The binder covers a surface of a bacterial DUF433 domain-containing protein made of short strands, their connecting loops and the start of a helix. It is an antibody Fv, and each candidate below is compared with the reference, the best design up to that point.

Target sequence: MRKVSIDQLEPGMVLERPILRGSTVFLGKGVVLGETAISRLRSMEIEHAFVEGSEEQPISRDEAMTLLDERFRNKEDDPLLKHIKNLVREHIAGLYD

Starting design: VH: QVQLVQSGAEVKKPGSSVKVSCKASGGTFRDFLISWVRQAPGQGLEWMGWIDPILDAYNYAQKFQGRVIITADESSNTAYMELNSLKSEDTAVYYCAKGKSLMDLLFDDDDDDDTIIWGQGTMVTVSS VL: DIVLTQTPLSLPVSLGDQASISCRSSQSLVRYYGIKGFHWYLQKPGQSPKLLIYKVSNRASGVPDRFSGSGSGTDFTLKISRVEAEDLGVYFCSQGNYSGPQTFGAGTKLELK

Modelled complex:
Amino acid sequence: MRKVSIDQLEPGMVLERPILRGSTVFLGKGVVLGETAISRLRSMEIEHAFVEGSEEQPISRDEAMTLLDERFRNKEDDPLLKHIKNLVREHIAGLYD
Amino acid sequence: QVQLVQSGAEVKKPGSSVKVSCKASGGTFRDFLISWVRQAPGQGLEWMGWIDPILDAYNYAQKFQGRVIITADESSNTAYMELNSLKSEDTAVYYCAKGKSLMDLLFDDDDDDDTIIWGQGTMVTVSS
Amino acid sequence: DIVLTQTPLSLPVSLGDQASISCRSSQSLVRYYGIKGFHWYLQKPGQSPKLLIYKVSNRASGVPDRFSGSGSGTDFTLKISRVEAEDLGVYFCSQGNYSGPQTFGAGTKLELK
């Protein structure tokens, strides 16, 4: 799933989340957008849409843990921040299981 | 009254393709969202996808992604459904159905009559 | 994806009986998409499906007033106050919020005992 600005929409992009008008679905999940649909979306004062696409290739477990350690460098002497780091570590580890 | 007339029955071999047509009369094709639905013998209804010619937008069911192509030719008032890489499990009656264009959600009152009309169906048999 | 579960799958009746068919959605249709895309169809043997009830409770043109639809959220019901011979066939519920994926219930066969 990718968040794109309305100005960056191109024909052939596929909606990953619905676009609403009030409480009613205008364009649902899975719609492949053409130029006319994109033009209408631009006129609706919508800033972003969620479209299909791969996130960048997932980083390895080791790289993710390294980035976590770098983010918390010199912050582990605070017991609250140490606890938060451990919760985030468990969450990241779960993504690779 | 709008009527949808589909192309005739087809017999196909596994691995080939079929293209079923759906011609509207009594209205313009631009006014409609056209859905394709199939029904295997003795089974229920399975949605394949739709096209909205006015919005130039479409949506394919995930089961058929990569195998189905739905198009509309406004000059001939005809929609098409092409299914590639046919298997025996694709033996079914294929229906087109028309509904209200998505553009009507932007401009029309919610109390409008929502008429849904189906074509007569096209039997596609896939056998070796 | 939204799954529609119809009950019963077979409904044996005598002519003149009341009949009730349920359709349950795996997700609330009101909260996110509205119920404007919830419909009932009747398919008679050898025929294409025909619209019976649209937008939950509105009878399609030519549908007798013995048919009524109701429901909201996840639970929807089709009722026939007095079954006639022309009512026999397979009933399908469907949802399709106009622009999203469309789904159908498995069908309910209304048949004579």

Binder residues carry H: for the heavy chain or L: for the light chain, while target residues have no prefix. Numbering is sequential along each chain. Every structure and binding outcome here is a computed prediction, with no affinity measurement behind it.

Do H:Leu55Arg, H:Leu102Pro, L:Tyr33Phe and L:Lys36Arg together make the binder–target association less stable?

Prediction: Yes, much less stable. The candidate has no reliable bound pose. In the reference, H:Leu55 in CDR-H2 rests against Phe26 and Ala37, L:Tyr33 in CDR-L1 lies on Val25, H:Leu102 in CDR-H3 grazes Phe26 and Leu27, and L:Lys36 makes no lasting contact. Arginine may suit the nonpolar site of H:Leu55 poorly, but the substitutions cannot be judged separately.

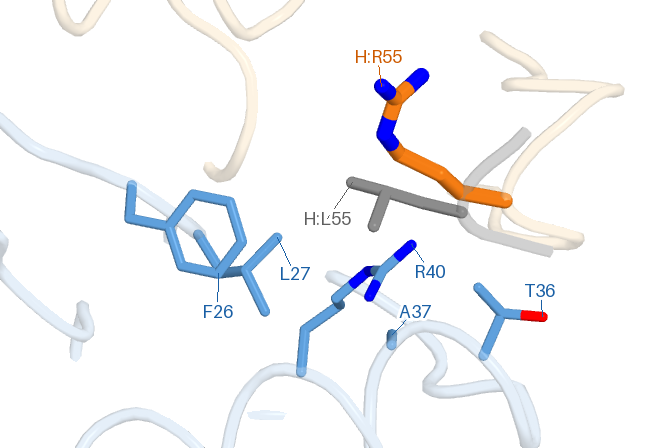
H:Leu55Arg is overlaid on the reference pose near Phe26, Ala37 and Arg40, with the old side chain gray, the new one orange and target residues blue. These views use one predicted model apiece and draw its polar contacts as dashes; the description keeps to bonds found in a majority of the models.

Is H:Asn59Ser with H:Leu106Pro a favourable change for binding the target?

Prediction: No, unfavourable. H:Asn59 in CDR-H2 hydrogen-bonds to the Lys29 backbone and lies against Gly30 and Val31. H:Leu106 in CDR-H3 touches Phe26 and bonds to Arg21 through its own backbone. Serine may be too short and proline may distort the loop, though the candidate's placement is too uncertain to check either idea.

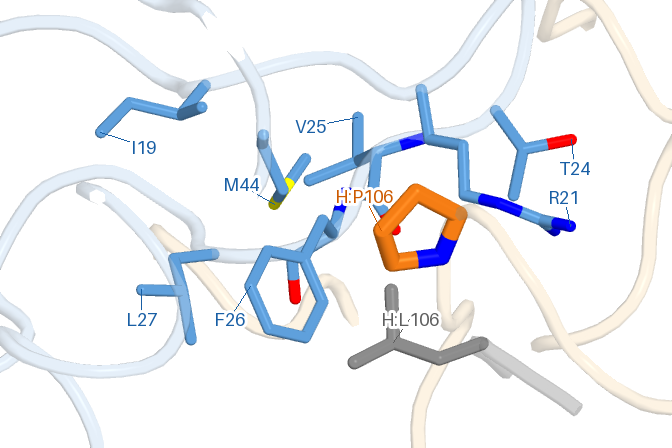
H:Leu106Pro is overlaid on the reference pose near Arg21 and Phe26.

How is binding affected by H:Leu55Asp and H:Asp56Arg?

Prediction: Very negatively. These neighbours normally meet the start of the target helix, forming backbone hydrogen bonds from H:Leu55 to Ala37 and from H:Asp56 to Gly34. The candidate finds no convincing pose. Placing a charge beside Phe26 could be costly, as could reversing the charge at H:56.

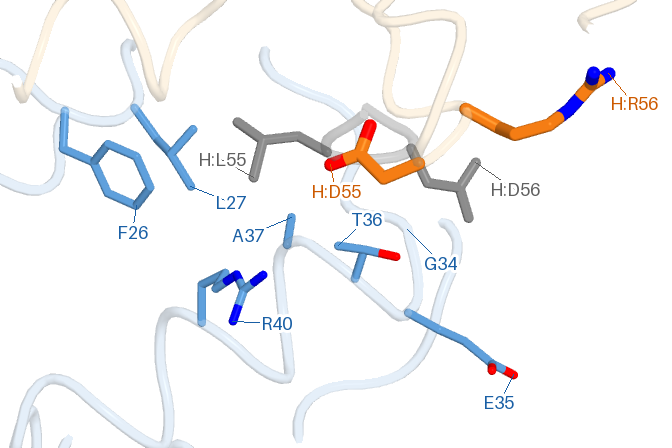
H:Leu55Asp and H:Asp56Arg are overlaid on the reference pose near Phe26, Gly34 and Ala37.

What happens to binding when the binder carries H:Leu102Tyr?

Prediction: Binding probably deteriorates. The leucine only brushes Phe26 and Leu27, so a larger side chain might seem useful, yet the tyrosine version cannot be placed with confidence. A broad, rigid ring may be the wrong shape for this space.

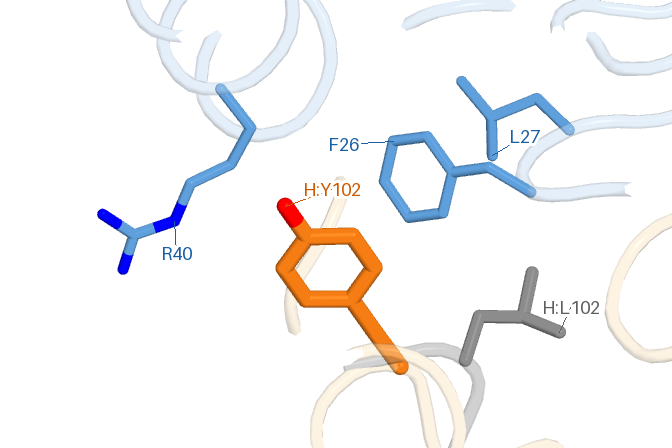
H:Leu102Tyr is overlaid on the reference pose beside Phe26 and Leu27.

If the binder carried H:Asp56Asn, would its binding get stronger?

Prediction: No, it would weaken. The aspartate sits against Gly34, and with asparagine the bound arrangement becomes uncertain. Since the two are nearly the same shape, charge is the likely difference. The amino end of a helix exposes backbone NH groups that often favour a nearby carboxylate.

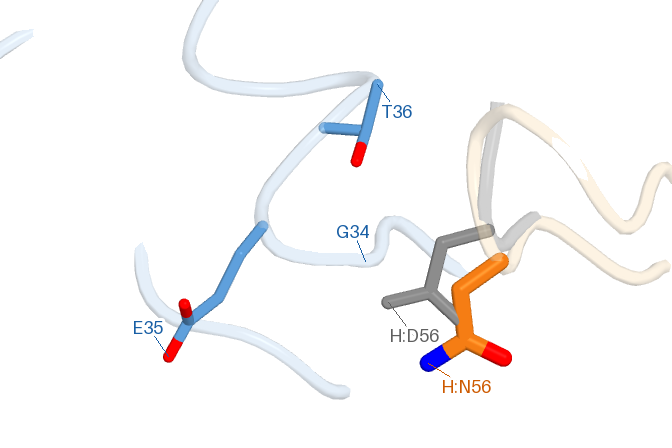
H:Asp56Asn is overlaid on the reference pose by Gly34, Glu35 and Thr36.

Does L:Tyr33Asn make the association less stable?

Prediction: No, it becomes more stable. The tyrosine's packing on Val25 gives way to a hydrogen bond between the asparagine and Thr24, while L:Asn97 in CDR-L3 comes to rest on Val25. A compact amide appears to suit this polar edge better than an aromatic ring. This candidate becomes the reference.

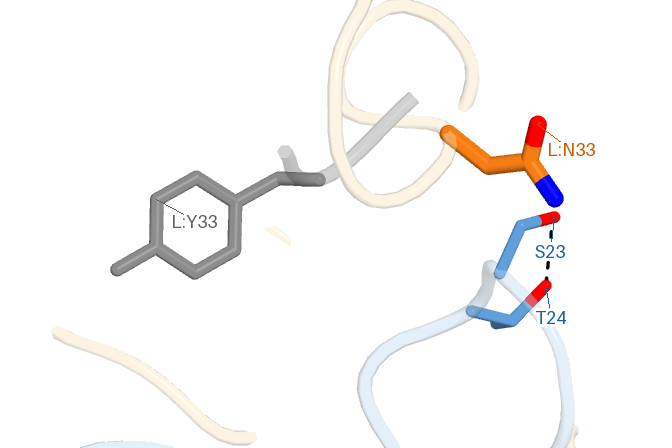
L:Tyr33Asn is shown beside Ser23 and Thr24, with the earlier binder overlaid on the new pose.

Would H:Asn59Phe be a favourable substitution?

Prediction: No, unfavourable. Phenylalanine still covers Gly30 and Val31, but it cannot make the asparagine's hydrogen bond to the Lys29 backbone. Nearby, L:Ser99 loses its bond to the Gly28 backbone. This suggests that the target loop needs polar partners as well as cover.

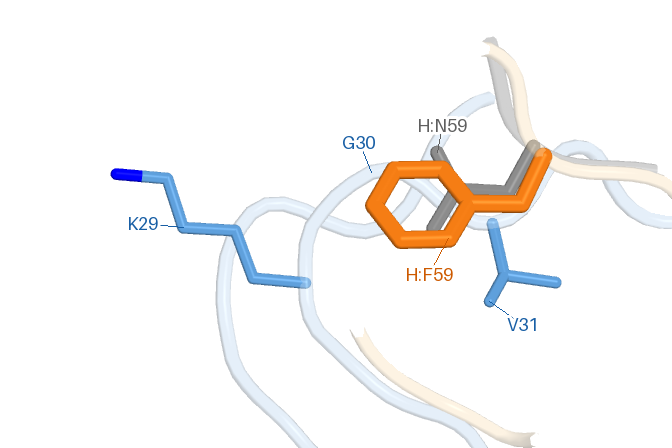
H:Asn59Phe is shown with Lys29, Gly30 and Val31.

How does binding respond to H:Ala57Gly?

Prediction: Very negatively. The alanine lightly touches Val31, Val32 and Ala37, and the glycine lightly touches Val32 and Gly34. So small a shift hardly explains the size of the loss. Glycine's flexibility may loosen CDR-H2 between H:Asp56 and H:Tyr58, both of which bond to the target backbone.

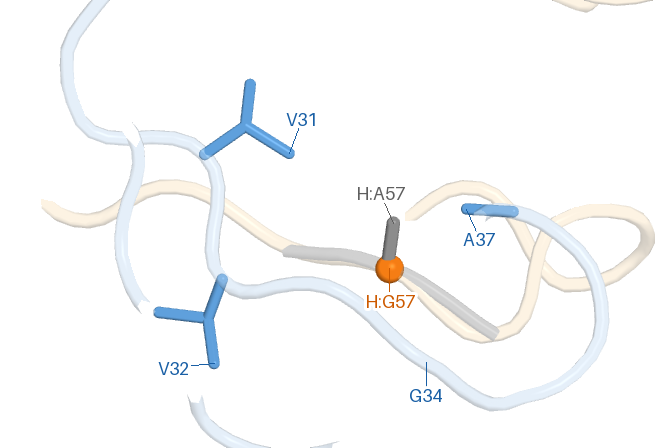
H:Ala57Gly is shown among Val31, Val32, Gly34 and Ala37.

What happens to binding with H:Ile54Leu and L:Gly37Tyr?

Prediction: Binding probably improves. Either residue at H:54 just reaches Thr36. In CDR-L1, the new tyrosine makes light contact with Thr24 where glycine had no steady partner, and L:Asn97 gains a hydrogen bond to the Val25 backbone. The light chain may be better seated, although neither substitution is tested alone. Both enter the reference.

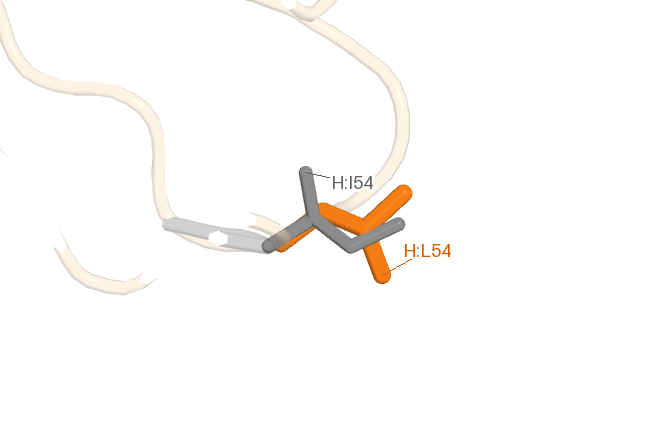
H:Ile54Leu is shown, with no target residue close enough to be drawn.

If the binder carried H:Gly99Glu, L:Tyr98His, L:Ser99Gly and L:Gly100Ser, would it bind more strongly?

Prediction: Yes, it would. In CDR-L3, L:Ser99 packs on Leu27 and bonds to the backbone of Phe26 and Gly28. Its glycine replacement instead pairs its own backbone with that of Gly28 and Lys29. L:100 loses a faint contact with Gly28, and H:99 and L:98 have no steady contact before or after. Glycine may let the loops fit more closely, but the gain belongs to the whole set, which is carried forward.

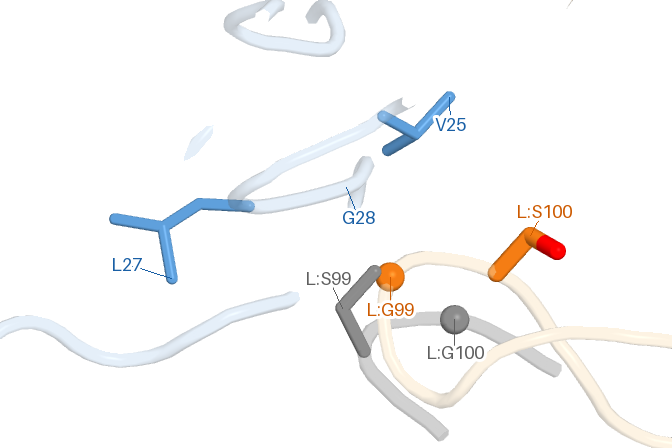
L:Ser99Gly and L:Gly100Ser are shown near Val25, Leu27 and Gly28, with the earlier binder overlaid on the new pose.

Do H:Leu54Gly, H:Tyr58Leu, H:Leu102Thr and H:Leu106Gln destabilise the association?

Prediction: Yes, greatly. The first three positions keep much the same contacts, including the backbone pairing of H:58 with Val32. Glutamine at H:106 rests on Arg21 but gives up the leucine's backbone bond to it, along with packing on Phe26 and Arg40. H:Leu105 also leaves Phe26, and H:Leu55 loses its packing on Ala37. Reduced nonpolar cover is a plausible cause, though no single substitution can be blamed.

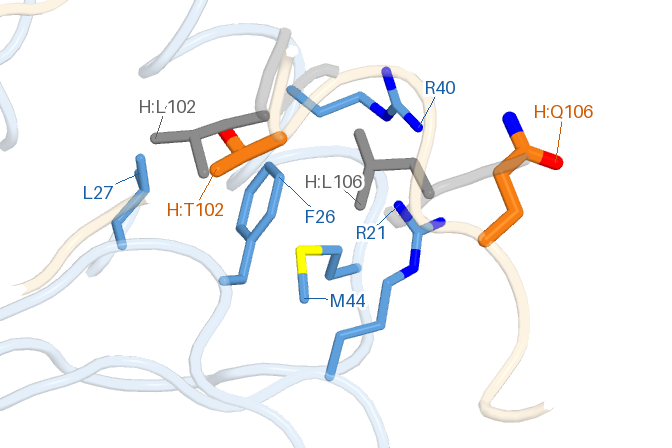
H:Leu106Gln and H:Leu102Thr are shown near Arg21, Phe26, Leu27 and Arg40.

Is the combination of H:Leu54Ile, H:Tyr58Phe, H:Asn59Met and H:Leu102Ile favourable for binding?

Prediction: No, strongly unfavourable. Contacts at H:54 and H:58 are unchanged, and isoleucine at H:102 packs more fully on Phe26 and Leu27. Methionine at H:59 still lies on Gly30 and Val31 but drops the hydrogen bond to Lys29. That echoes H:Asn59Phe and makes it the leading suspect, without isolating it.

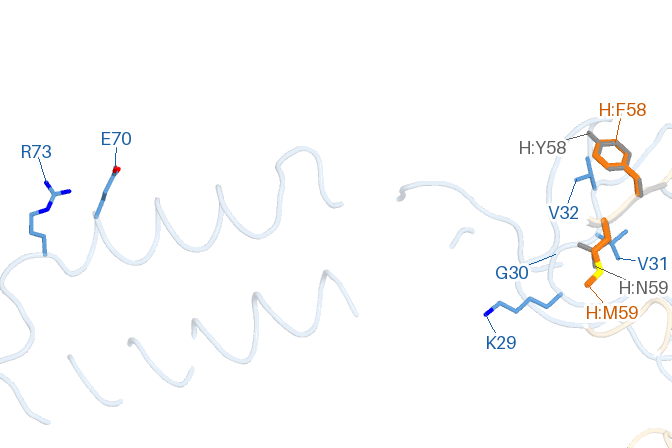
H:Asn59Met and H:Tyr58Phe are shown with Lys29, Gly30, Val31 and Val32.

How is binding affected by H:Asn59Pro?

Prediction: Very negatively. The candidate has no dependable pose. Proline lacks the amide that bonds to Lys29, and its ring may also bend the backbone right beside the pairing of H:Tyr58 with Val32. That could explain why it fares worse than phenylalanine.

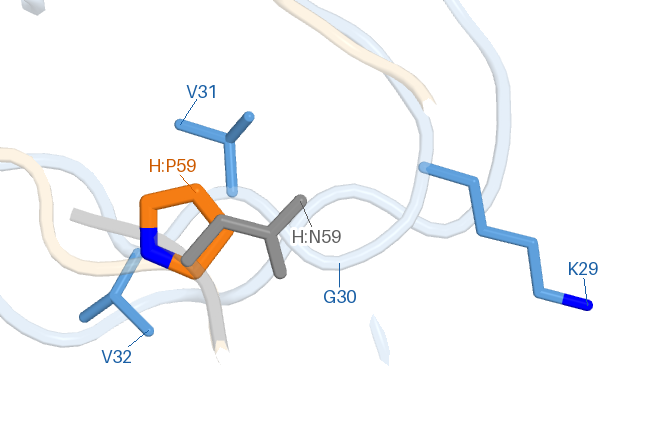
H:Asn59Pro is overlaid on the reference pose alongside Lys29, Gly30, Val31 and Val32.

What becomes of binding when the binder carries H:Asp56Tyr and L:Tyr32Lys?

Prediction: Binding probably deteriorates sharply. In the current reference, H:Asp56 bonds to the Glu35 backbone as well as to Gly34, and L:Tyr32 in CDR-L1 lies across Leu20 and Val25. The candidate removes the carboxylate from the helix end and brings a charge to a nonpolar patch. Either could contribute, and its position on the target is unresolved.

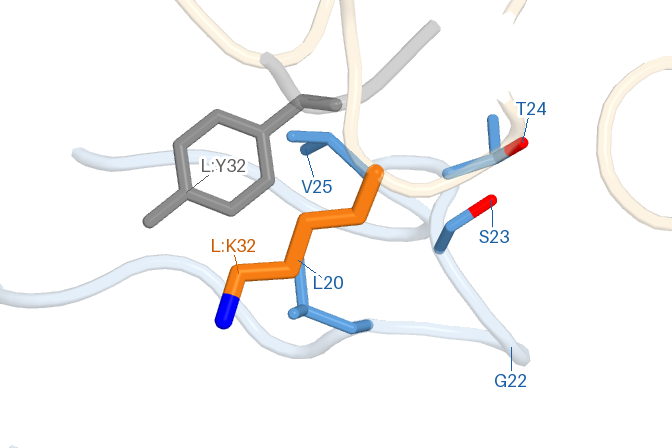
L:Tyr32Lys is overlaid on the reference pose near Leu20 and Val25.

Would H:Leu105Tyr, H:Leu106Val, L:Asn33Met and L:Gly99Ala strengthen binding?

Prediction: No, it would weaken greatly. H:105 loses Phe26. H:106 keeps Phe26 and its bond to Arg21, but trades packing on Arg40 for packing on Arg21. At L:33, hydrogen bonds to Ser23 and Thr24 give way to simple contact with Ser23. At L:99, backbone bonds to Gly28 and Lys29 give way to contact with Val25, and L:Tyr37 leaves Thr24. H:Met103 and H:Phe107 gain packing on Phe26, the latter on Arg21 too, which apparently cannot offset the losses.

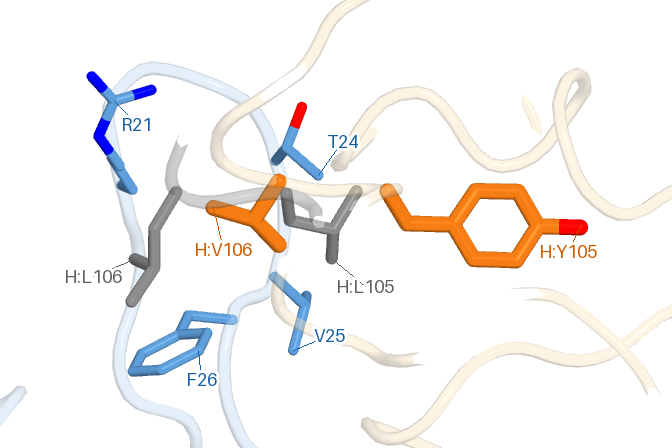
H:Leu106Val and H:Leu105Tyr are shown near Arg21, Thr24 and Phe26, with the earlier binder overlaid on the new pose.

Do H:Tyr58Phe and H:Leu102Arg make the association less stable?

Prediction: No, it becomes more stable. Phenylalanine preserves the packing and backbone pairing with Val32. Where leucine only grazed Phe26 and Leu27, arginine packs on them and hydrogen-bonds to the backbone of Val25 and Phe26. H:Leu105 also gains contact with Arg21, and L:His98 forms a backbone bond with Gly28. Arginine's flexible stem and polar tip offer a likely explanation, though it is not tested alone. Both substitutions are kept.

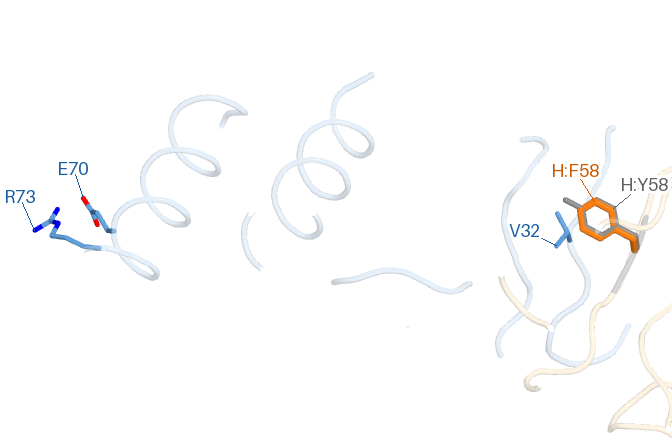
H:Tyr58Phe is shown with Val32, Glu70 and Arg73.

This last candidate is the best design overall, with a confidently modelled interface and far better predicted binding than the start. It carries H:Ile54Leu, H:Tyr58Phe, H:Gly99Glu, H:Leu102Arg, L:Tyr33Asn, L:Gly37Tyr, L:Tyr98His, L:Ser99Gly and L:Gly100Ser.

Final design: VH: QVQLVQSGAEVKKPGSSVKVSCKASGGTFRDFLISWVRQAPGQGLEWMGWIDPLLDAFNYAQKFQGRVIITADESSNTAYMELNSLKSEDTAVYYCAKEKSRMDLLFDDDDDDDTIIWGQGTMVTVSS VL: DIVLTQTPLSLPVSLGDQASISCRSSQSLVRYNGIKYFHWYLQKPGQSPKLLIYKVSNRASGVPDRFSGSGSGTDFTLKISRVEAEDLGVYFCSQGNHGSPQTFGAGTKLELK

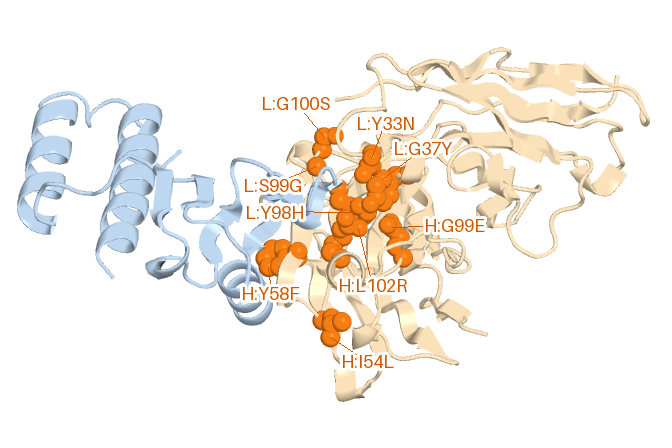
The whole final complex is shown with the target pale blue, the binder pale orange and side chains that differ from the start as orange spheres.

The predictions favour a binder that covers this target's nonpolar side chains while hydrogen-bonding to its exposed backbone. Phe26 is central, surrounded by leucines at H:55, H:105 and H:106 and by the stem of H:Arg102. H:Trp50 covers Val31, an aromatic residue at H:58 covers Val32, L:Tyr32 covers Leu20 and Val25, and H:Met103 lies against Arg40.

The clearest preferences, from single substitutions, are aspartate at H:56 by the helix start, alanine over glycine at H:57, asparagine at H:59 for the Lys29 backbone, and asparagine over tyrosine at L:33 by Ser23 and Thr24. Arginine at H:102, tyrosine at L:37 and glycine at L:99 are supported only in combinations. The predictions argue against tyrosine at H:102, proline at H:59, loss of the charge at H:56 and trading hydrogen bonds for nonpolar bulk. More tentatively, they discourage charged residues at H:55 and L:32.